A threonine sits in a loop just ahead of a short helix on the molybdopterin synthase sulfur carrier subunit from Betaproteobacteria. Here an antibody Fv meets that threonine, the helix and a neighboring aspartate-bearing loop. Every structure and binding outcome below is a computer prediction, and none is a laboratory measurement.

Target: MLHILYFGHLVDALGTASEDFELPQTQTTVAGLCAILAERGAVWHEALIGNKSLKITVNKQFVDTDNLLKDGDEVAFVAFMVG

Starting Fv: VH: DVQLQESGPSLVKPSQTLSLTCSVTGDSITSRLWSWIRKFPGNRLEYMGYVYYDGSTNYNPSLKSRISITRDTSKNQYYLDLNSVTTEDTATYYCANLARGYWGQGTLVTVSA VL: DIVLTQSPATLSVTPGNSVSLSCRASQSVSIVLHWYQQKSHESPRLLIKYASTLESGIPSRFRGRGRGTRFRLSINSVETEDFGMYFCQQSLSQLFTFGGGTKLEIK

Folding the sequences together gives this model.
Amino acid sequence: MLHILYFGHLVDALGTASEDFELPQTQTTVAGLCAILAERGAVWHEALIGNKSLKITVNKQFVDTDNLLKDGDEVAFVAFMVG
Amino acid sequence: DVQLQESGPSLVKPSQTLSLTCSVTGDSITSRLWSWIRKFPGNRLEYMGYVYYDGSTNYNPSLKSRISITRDTSKNQYYLDLNSVTTEDTATYYCANLARGYWGQGTLVTVSA
Amino acid sequence: DIVLTQSPATLSVTPGNSVSLSCRASQSVSIVLHWYQQKSHESPRLLIKYASTLESGIPSRFRGRGRGTRFRLSINSVETEDFGMYFCQQSLSQLFTFGGGTKLEIK
Repeated sequence: MLHILYFGHLVDALGTASEDFELPQTQTTVAGLCAILAERGAVWHEALIGNKSLKITVNKQFVDTDNLLKDGDEVAFVAFMVG
Repeated sequence: DVQLQESGPSLVKPSQTLSLTCSVTGDSITSRLWSWIRKFPGNRLEYMGYVYYDGSTNYNPSLKSRISITRDTSKNQYYLDLNSVTTEDTATYYCANLARGYWGQGTLVTVSA
Repeated sequence: DIVLTQSPATLSVTPGNSVSLSCRASQSVSIVLHWYQQKSHESPRLLIKYASTLESGIPSRFRGRGRGTRFRLSINSVETEDFGMYFCQQSLSQLFTFGGGTKLEIK
């Protein structure tokens, strides 16, 4: 179970500030999480895939999308402006 | 601009350890994830493993007992050691940051008696 | 292990014509499928991330599409600089894997 947090513009764009999320399999990456969340719709896709200014933390450390996720991780998505 | 460059011997004898260095400029190896990938004759690419910004590692299970990836943060370098090589380890070796699409130029290592 | 199978192994084309390359995954990778170009004696160059997102500086004649297990890379009006190897790569999960490649060569 991940704890996902959304900050900045993302709260308004996505309509939520947090959620608990069950990973579909072990060794899933941040890229994998972004892709799964993006399947929810075009707004999610633009926010998490299309936004080159997106910053991502795992357990309060900034990471790239190759980062592996594990049960209990806190994942934060941060976007201040979407142009 | 980030640049990665591999260095090390081009010829290694069977049963020896293959040791390579990746020198990184334009970014710190204390951030991000830094990988080794190899390309065999015949163009097959194999992901070998990574060292993480905190020094932790993850390795391809097929290489598990033979591979070690380490780093020296003061030199901004990370390293590949592959033990007990055979001629099947002949390949071009790349250091890379895959998430950002940064690759070194590659270095061919031939394993031959 | 997620196996990526590319076809055809070799594709011969006259410059100016268009081509399409295939990558099939052994299980769903969603859209976490990327495309690389590699010319002789060069390192791989990232063309496309997330199945369809063109990297900066990549010509618009390159287009990626697909999701799940079936992906294609298209090149409209192939130019002489486009000849070389093309690889797909998945990063949905470890172990990261690459396709066997498609060689694009002049006809």

HC and LC mark the antibody's heavy and light chains, numbered sequentially along each, and unprefixed residues belong to the target. At the start, LC CDR-L3 hydrogen-bonds to our threonine, T29, while other LC loops cover the helix around A31 and A35. The HC faces D64, D66 and N67.

## Mutant 1: LC F96

The LC F96->R substitution is predicted to reduce affinity sharply. The phenylalanine, in CDR-L3, rests against T29 and D66, and with arginine the complex has no reliable placement. Pairing a positive charge with D66 looks attractive, but this spot probably prefers a flat, nonpolar ring.

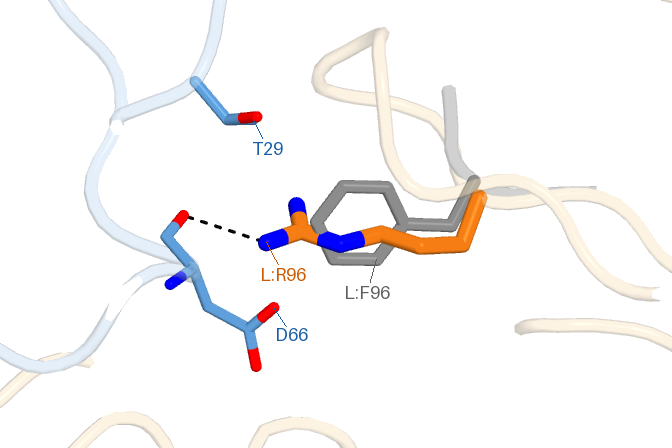
LC F96->R beside T29 and D66, with the old side chain gray, the new one orange and target residues blue. These views use one predicted model apiece and draw its polar contacts as dashes; some don't hold up in repeat predictions, and the text doesn't count them.

## Mutant 2: HC L33, LC I31 and LC S93

The effect of HC L33->S, LC I31->L and LC S93->T on predicted binding is favorable, making this the current lead. LC T93 keeps the contact with Q27 and extends to Q25. The other two positions loosen: HC S33 leaves D66 and grazes N67, and LC L31 only brushes A35, H45 and I49.

Nearby, HC Y50 gains a hydrogen bond to D66, while HC Y52 trades its bond to N67 for contact with L68. No single change can take the credit.

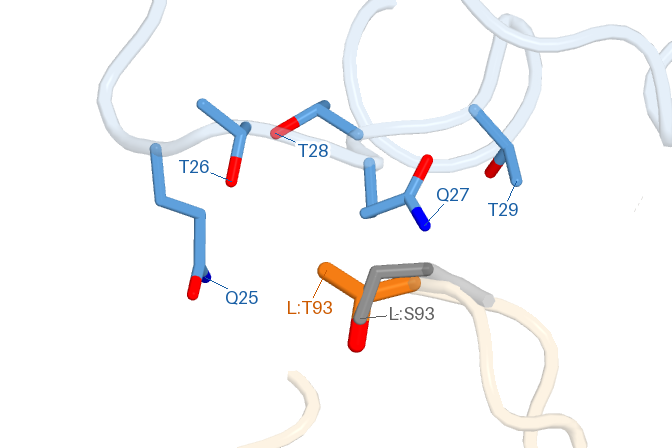
LC S93->T with target residues Q25 through T29.

## Mutant 3: HC R100, LC V32 and LC L92

Judged against the current lead, the mutant with HC R100->N, LC V32->L and LC L92->T has a much looser predicted hold. No dependable complex emerges. Asparagine cannot replace the salt bridge from HC R100 to D64, leucine adds bulk where LC V32 meets A31, and threonine shortens the side chain lying on G32. Any of these could be responsible.

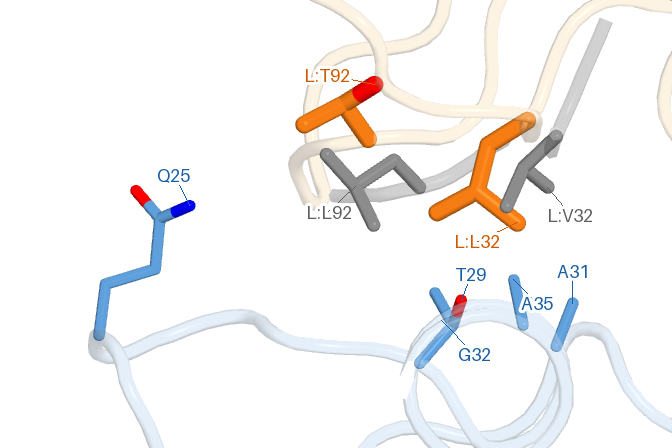
LC L92->T and LC V32->L near T29, A31 and G32, with the mutant laid onto the earlier design's pose.

## Mutant 4: HC R32, HC S33 and LC F96

Together, HC R32->S, HC S33->Y and LC F96->M greatly reduce predicted affinity. The pose is again uncertain. The changes remove a salt bridge to D64, put a large ring where serine skims N67, and replace the ring on T29 and D66 with a flexible chain.

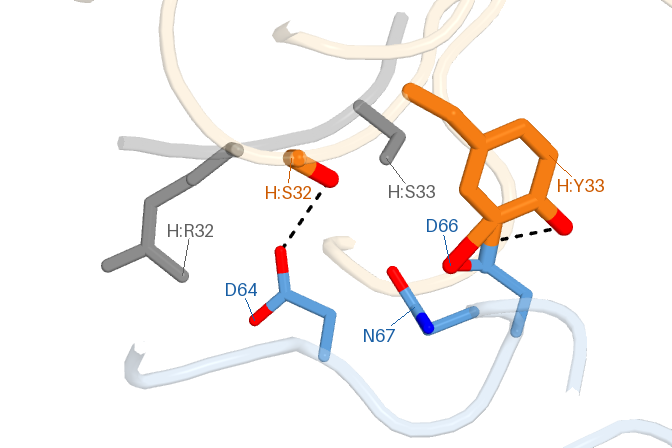
HC S33->Y and HC R32->S with D64, D66 and N67.

## Mutant 5: HC L98, LC L92 and LC F96

The computed effect of HC L98->I, LC L92->F and LC F96->L is detrimental. LC F92 preserves the backbone bonds to T29 and reaches beyond G32 to I36. However, LC L96 has no lasting contact with T29 or D66, and HC I98 loses a faint touch on D66. The missing ring at LC 96 is a plausible cause, in line with mutant 1.

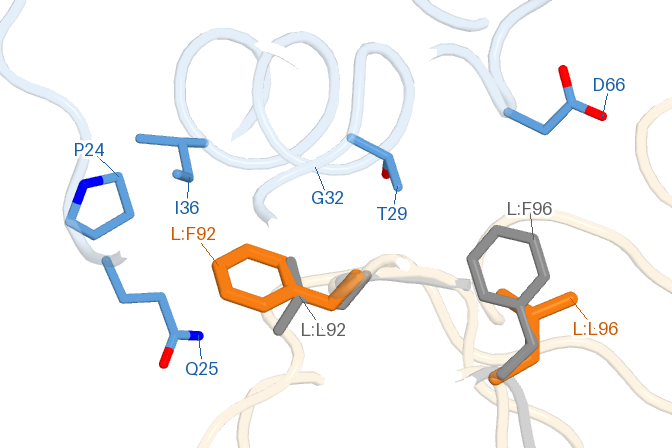
LC L92->F and LC F96->L near T29, G32, I36 and D66.

## Mutant 6: LC L92 and LC Q94

With LC L92->F and LC Q94->P, the predicted hold is firmer, and this becomes the current lead. LC F92 again spans G32 and I36, this time with LC F96 intact, and LC L31 settles against A35 and E39.

LC P94 loses the backbone hydrogen bond to Q27 but still lies against Q27 and L68, and its ring may stiffen CDR-L3. Better packing along the helix could outweigh both that loss and the weakened contact of HC Y50 with D66.

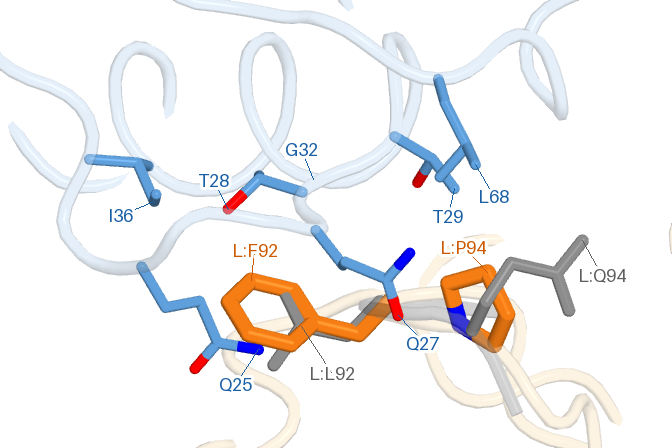
LC L92->F and LC Q94->P with Q27, T29, G32, I36 and L68.

## Mutant 7: HC N97, LC L31 and LC Y50

Combining HC N97->P, LC L31->M and LC Y50->S is expected to reduce affinity severely. The complex cannot be placed with confidence. Proline cannot reproduce the asparagine's hydrogen bond to D64, serine lacks the ring covering A31 and I49, and methionine replaces the leucine on A35 and E39. Their separate costs are unknown.

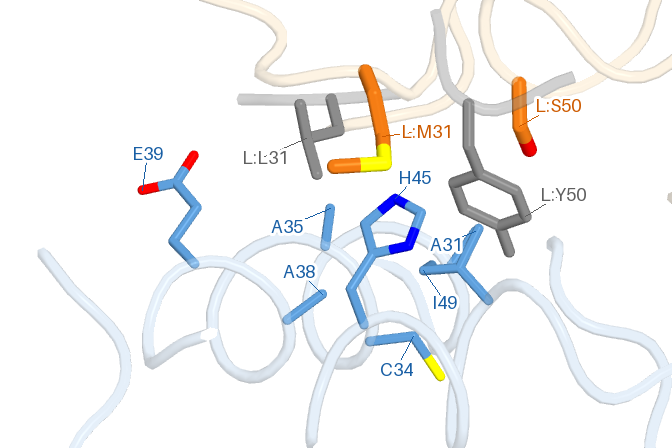
LC L31->M and LC Y50->S facing A31, A35, E39 and I49.

## Mutant 8: LC V32 and LC E55

The effect of LC V32->L and LC E55->Q on modelled binding is strongly detrimental. LC E55 has no regular contact to lose, whereas LC V32 sits directly on A31. As in mutant 3, which shares this leucine, no reliable pose appears. The space over A31 may fit only a compact side chain.

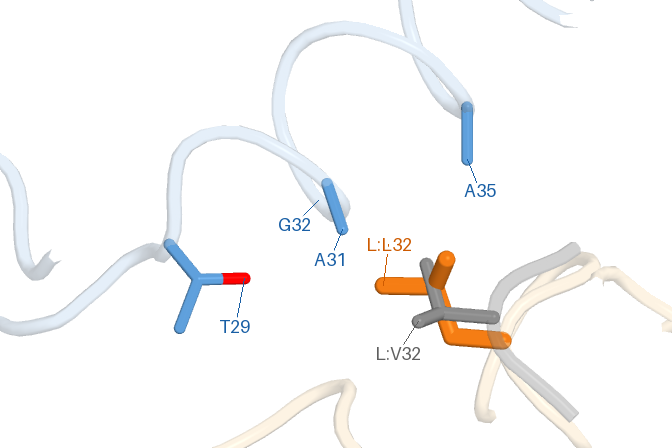
LC V32->L beside T29, A31, G32 and A35.

## Mutant 9: HC Y50, HC Y53 and LC P94

Compared with the current lead, HC Y50->F, HC Y53->N and LC P94->S give a looser predicted hold. HC F50 now leans on D66. HC N53 exchanges packing on Q61 and V63 for a hydrogen bond to the F62 backbone.

LC S94 restores the backbone bond to Q27 but gives up proline's packing, and LC T93 loses its bonds to Q25 and Q27. The new polar contacts apparently do not cover these losses.

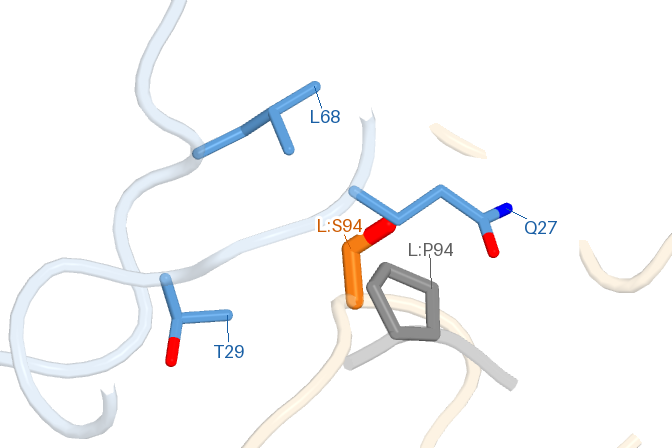
LC P94->S with Q27, T29 and L68.

## Mutant 10: LC F96

The LC F96->Y substitution markedly reduces predicted affinity. Tyrosine stays on T29 and hydrogen-bonds to the D66 backbone, and HC Y50 regains its bond to D66. Yet LC T93 loses its bond to Q25, LC P94 slips off Q27, and LC L31 leaves E39. Making room for one hydroxyl may shift the LC out of its fit.

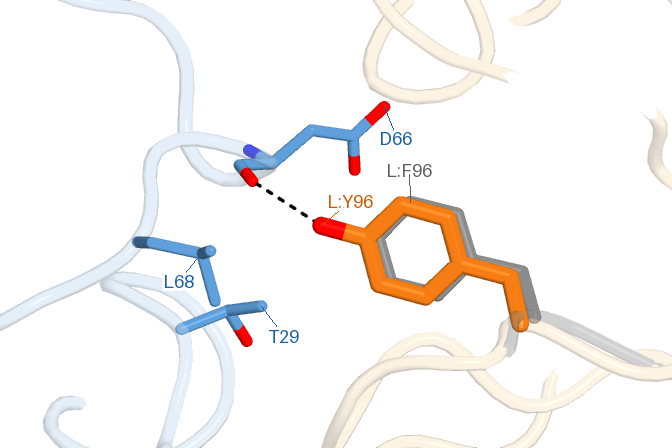
LC F96->Y with T29, D66 and L68.

## Mutant 11: LC S30 and LC S52

The predicted effect of LC S30->Q and LC S52->Y is very unfavorable. LC S30 hydrogen-bonds to E39, whereas the longer glutamine lies on I36, and LC F92 loses that contact. LC L31 also lifts off A35 and E39. LC 52 merely grazes H45 either way, so crowding by glutamine is the likelier explanation.

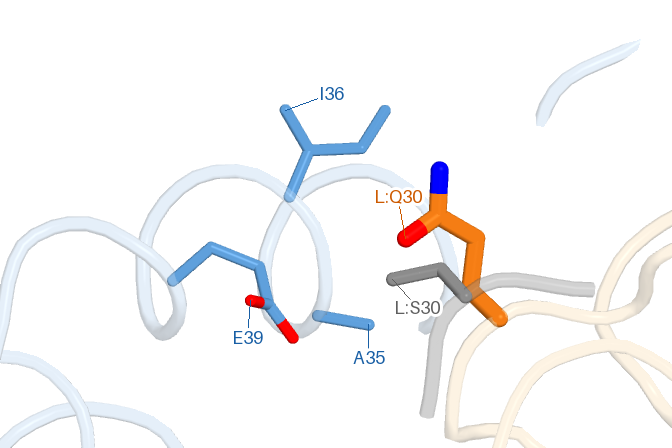
LC S30->Q beside A35, I36 and E39.

## Mutant 12: HC Y53 and LC L31

Against the current lead, the HC Y53->S and LC L31->V mutant is predicted to hold far more loosely. HC S53 makes a backbone hydrogen bond to Q61 but lacks the ring's packing on Q61 and V63. LC V31 reaches A35 but no longer E39. Both side chains seem too short for the surfaces they face.

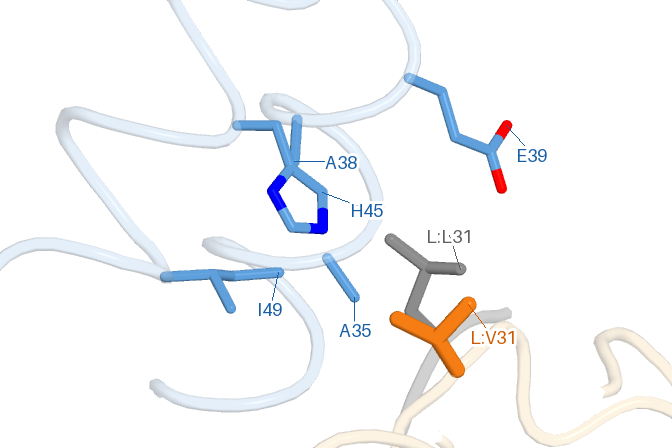
LC L31->V near A35, A38 and E39.

## Mutant 13: HC Y52, HC Y53 and LC L31

The changes HC Y52->N, HC Y53->I and LC L31->N lower computed affinity substantially. HC N52 swaps packing on N67 for a bond to the L68 backbone, HC I53 retains only V63, and LC N31 hardly meets the helix. Even a new salt bridge from HC D54 to K70 does not compensate, suggesting that close packing matters more here.

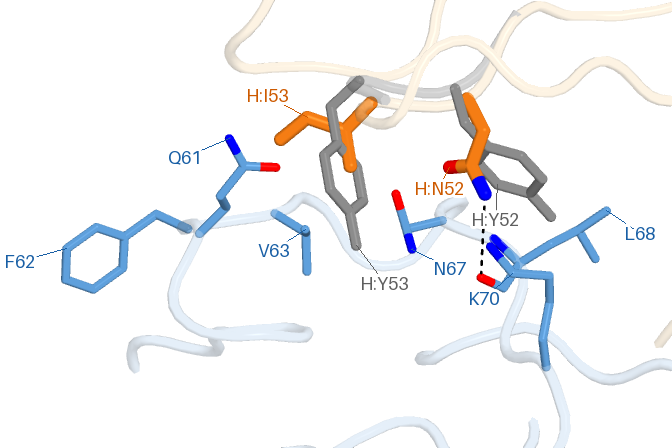
HC Y53->I and HC Y52->N near Q61, V63, N67 and L68, with the old binder laid onto the new pose.

## Mutant 14: HC Y50, LC L54 and LC E55

The effect of HC Y50->N, LC L54->Y and LC E55->I on predicted binding is heavily detrimental. The Fv docks differently, with none of the new residues in sustained contact. Previously, HC Y50 only skimmed D66 and L68, LC L54 grazed K52, and LC E55 stood clear. Such faint contacts do not explain the result.

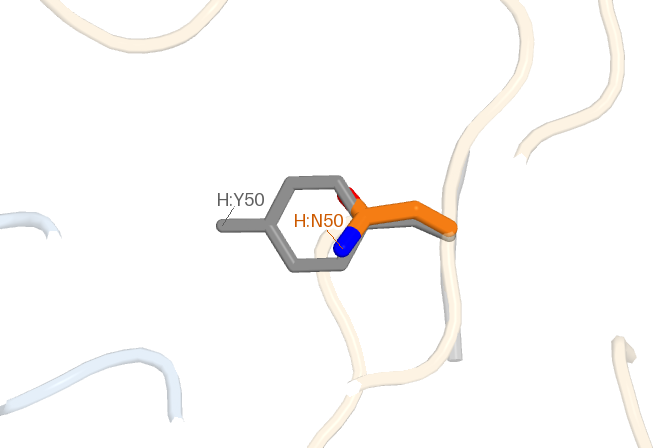
HC Y50->N, with the old binder laid onto the new pose and no target residue close enough to draw.

## Mutant 15: HC L98

Relative to the current lead, the HC L98->G mutant has a firmer predicted hold and takes its place. This CDR-H3 leucine has no consistent target contact, and glycine only brushes D66. Around it, though, HC S33 closes onto D66 and N67, and HC Y52 onto L68. Removing bulk or freeing the backbone probably lets the HC sit closer, even as HC R32 loses its salt bridge to D64.

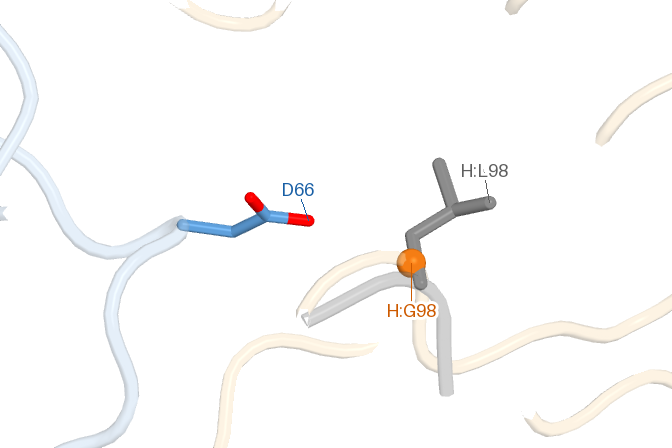
HC L98->G beside D66.

## What the target wants

Mutant 15 is the best design overall, with a confidently modelled interface and much better predicted binding than the start. It carries HC L33->S and L98->G, plus LC I31->L, L92->F, S93->T and Q94->P.

Final Fv: VH: DVQLQESGPSLVKPSQTLSLTCSVTGDSITSRSWSWIRKFPGNRLEYMGYVYYDGSTNYNPSLKSRISITRDTSKNQYYLDLNSVTTEDTATYYCANGARGYWGQGTLVTVSA VL: DIVLTQSPATLSVTPGNSVSLSCRASQSVSLVLHWYQQKSHESPRLLIKYASTLESGIPSRFRGRGRGTRFRLSINSVETEDFGMYFCQQSFTPLFTFGGGTKLEIK

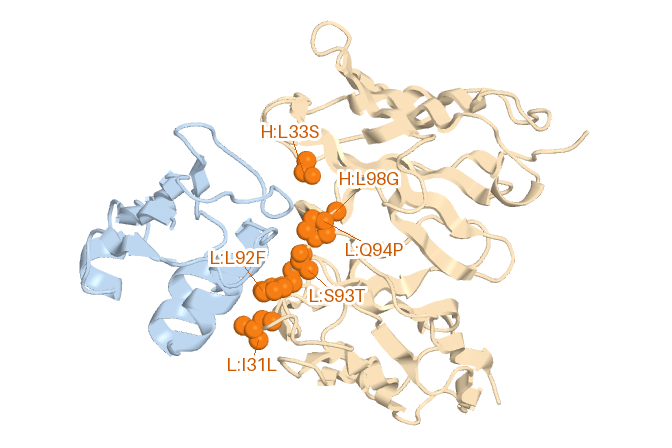
The final complex, with the target pale blue, the binder pale orange and side chains that differ from the start as orange spheres.

The predictions favor a CDR-L3 that binds T29 through the backbone of LC 91 and 92, with phenylalanine at LC 96 against T29 and D66. That is the clearest preference, since arginine and tyrosine each fare badly on their own. The preferred loop also has an aromatic ring at LC 92 over G32 and I36, threonine at LC 93 bonding to Q25 and Q27, and proline at LC 94 against L68.

Along the helix, they favor a short hydrogen-bond donor at LC 30 for E39, leucine at LC 31 on A35, compact valine at LC 32 on A31, and tyrosine at LC 50 over I49. Across the D64 to L68 loop, they favor small residues at HC 33 and 98, asparagine at HC 97 for D64, and tyrosines at HC 52 and 53, the latter reaching Q61 and V63. Most of these preferences come from grouped changes and are less certain.

The predictions argue against adding bulk at LC 30 or 32, and against trading well-packed rings for new hydrogen bonds or salt bridges.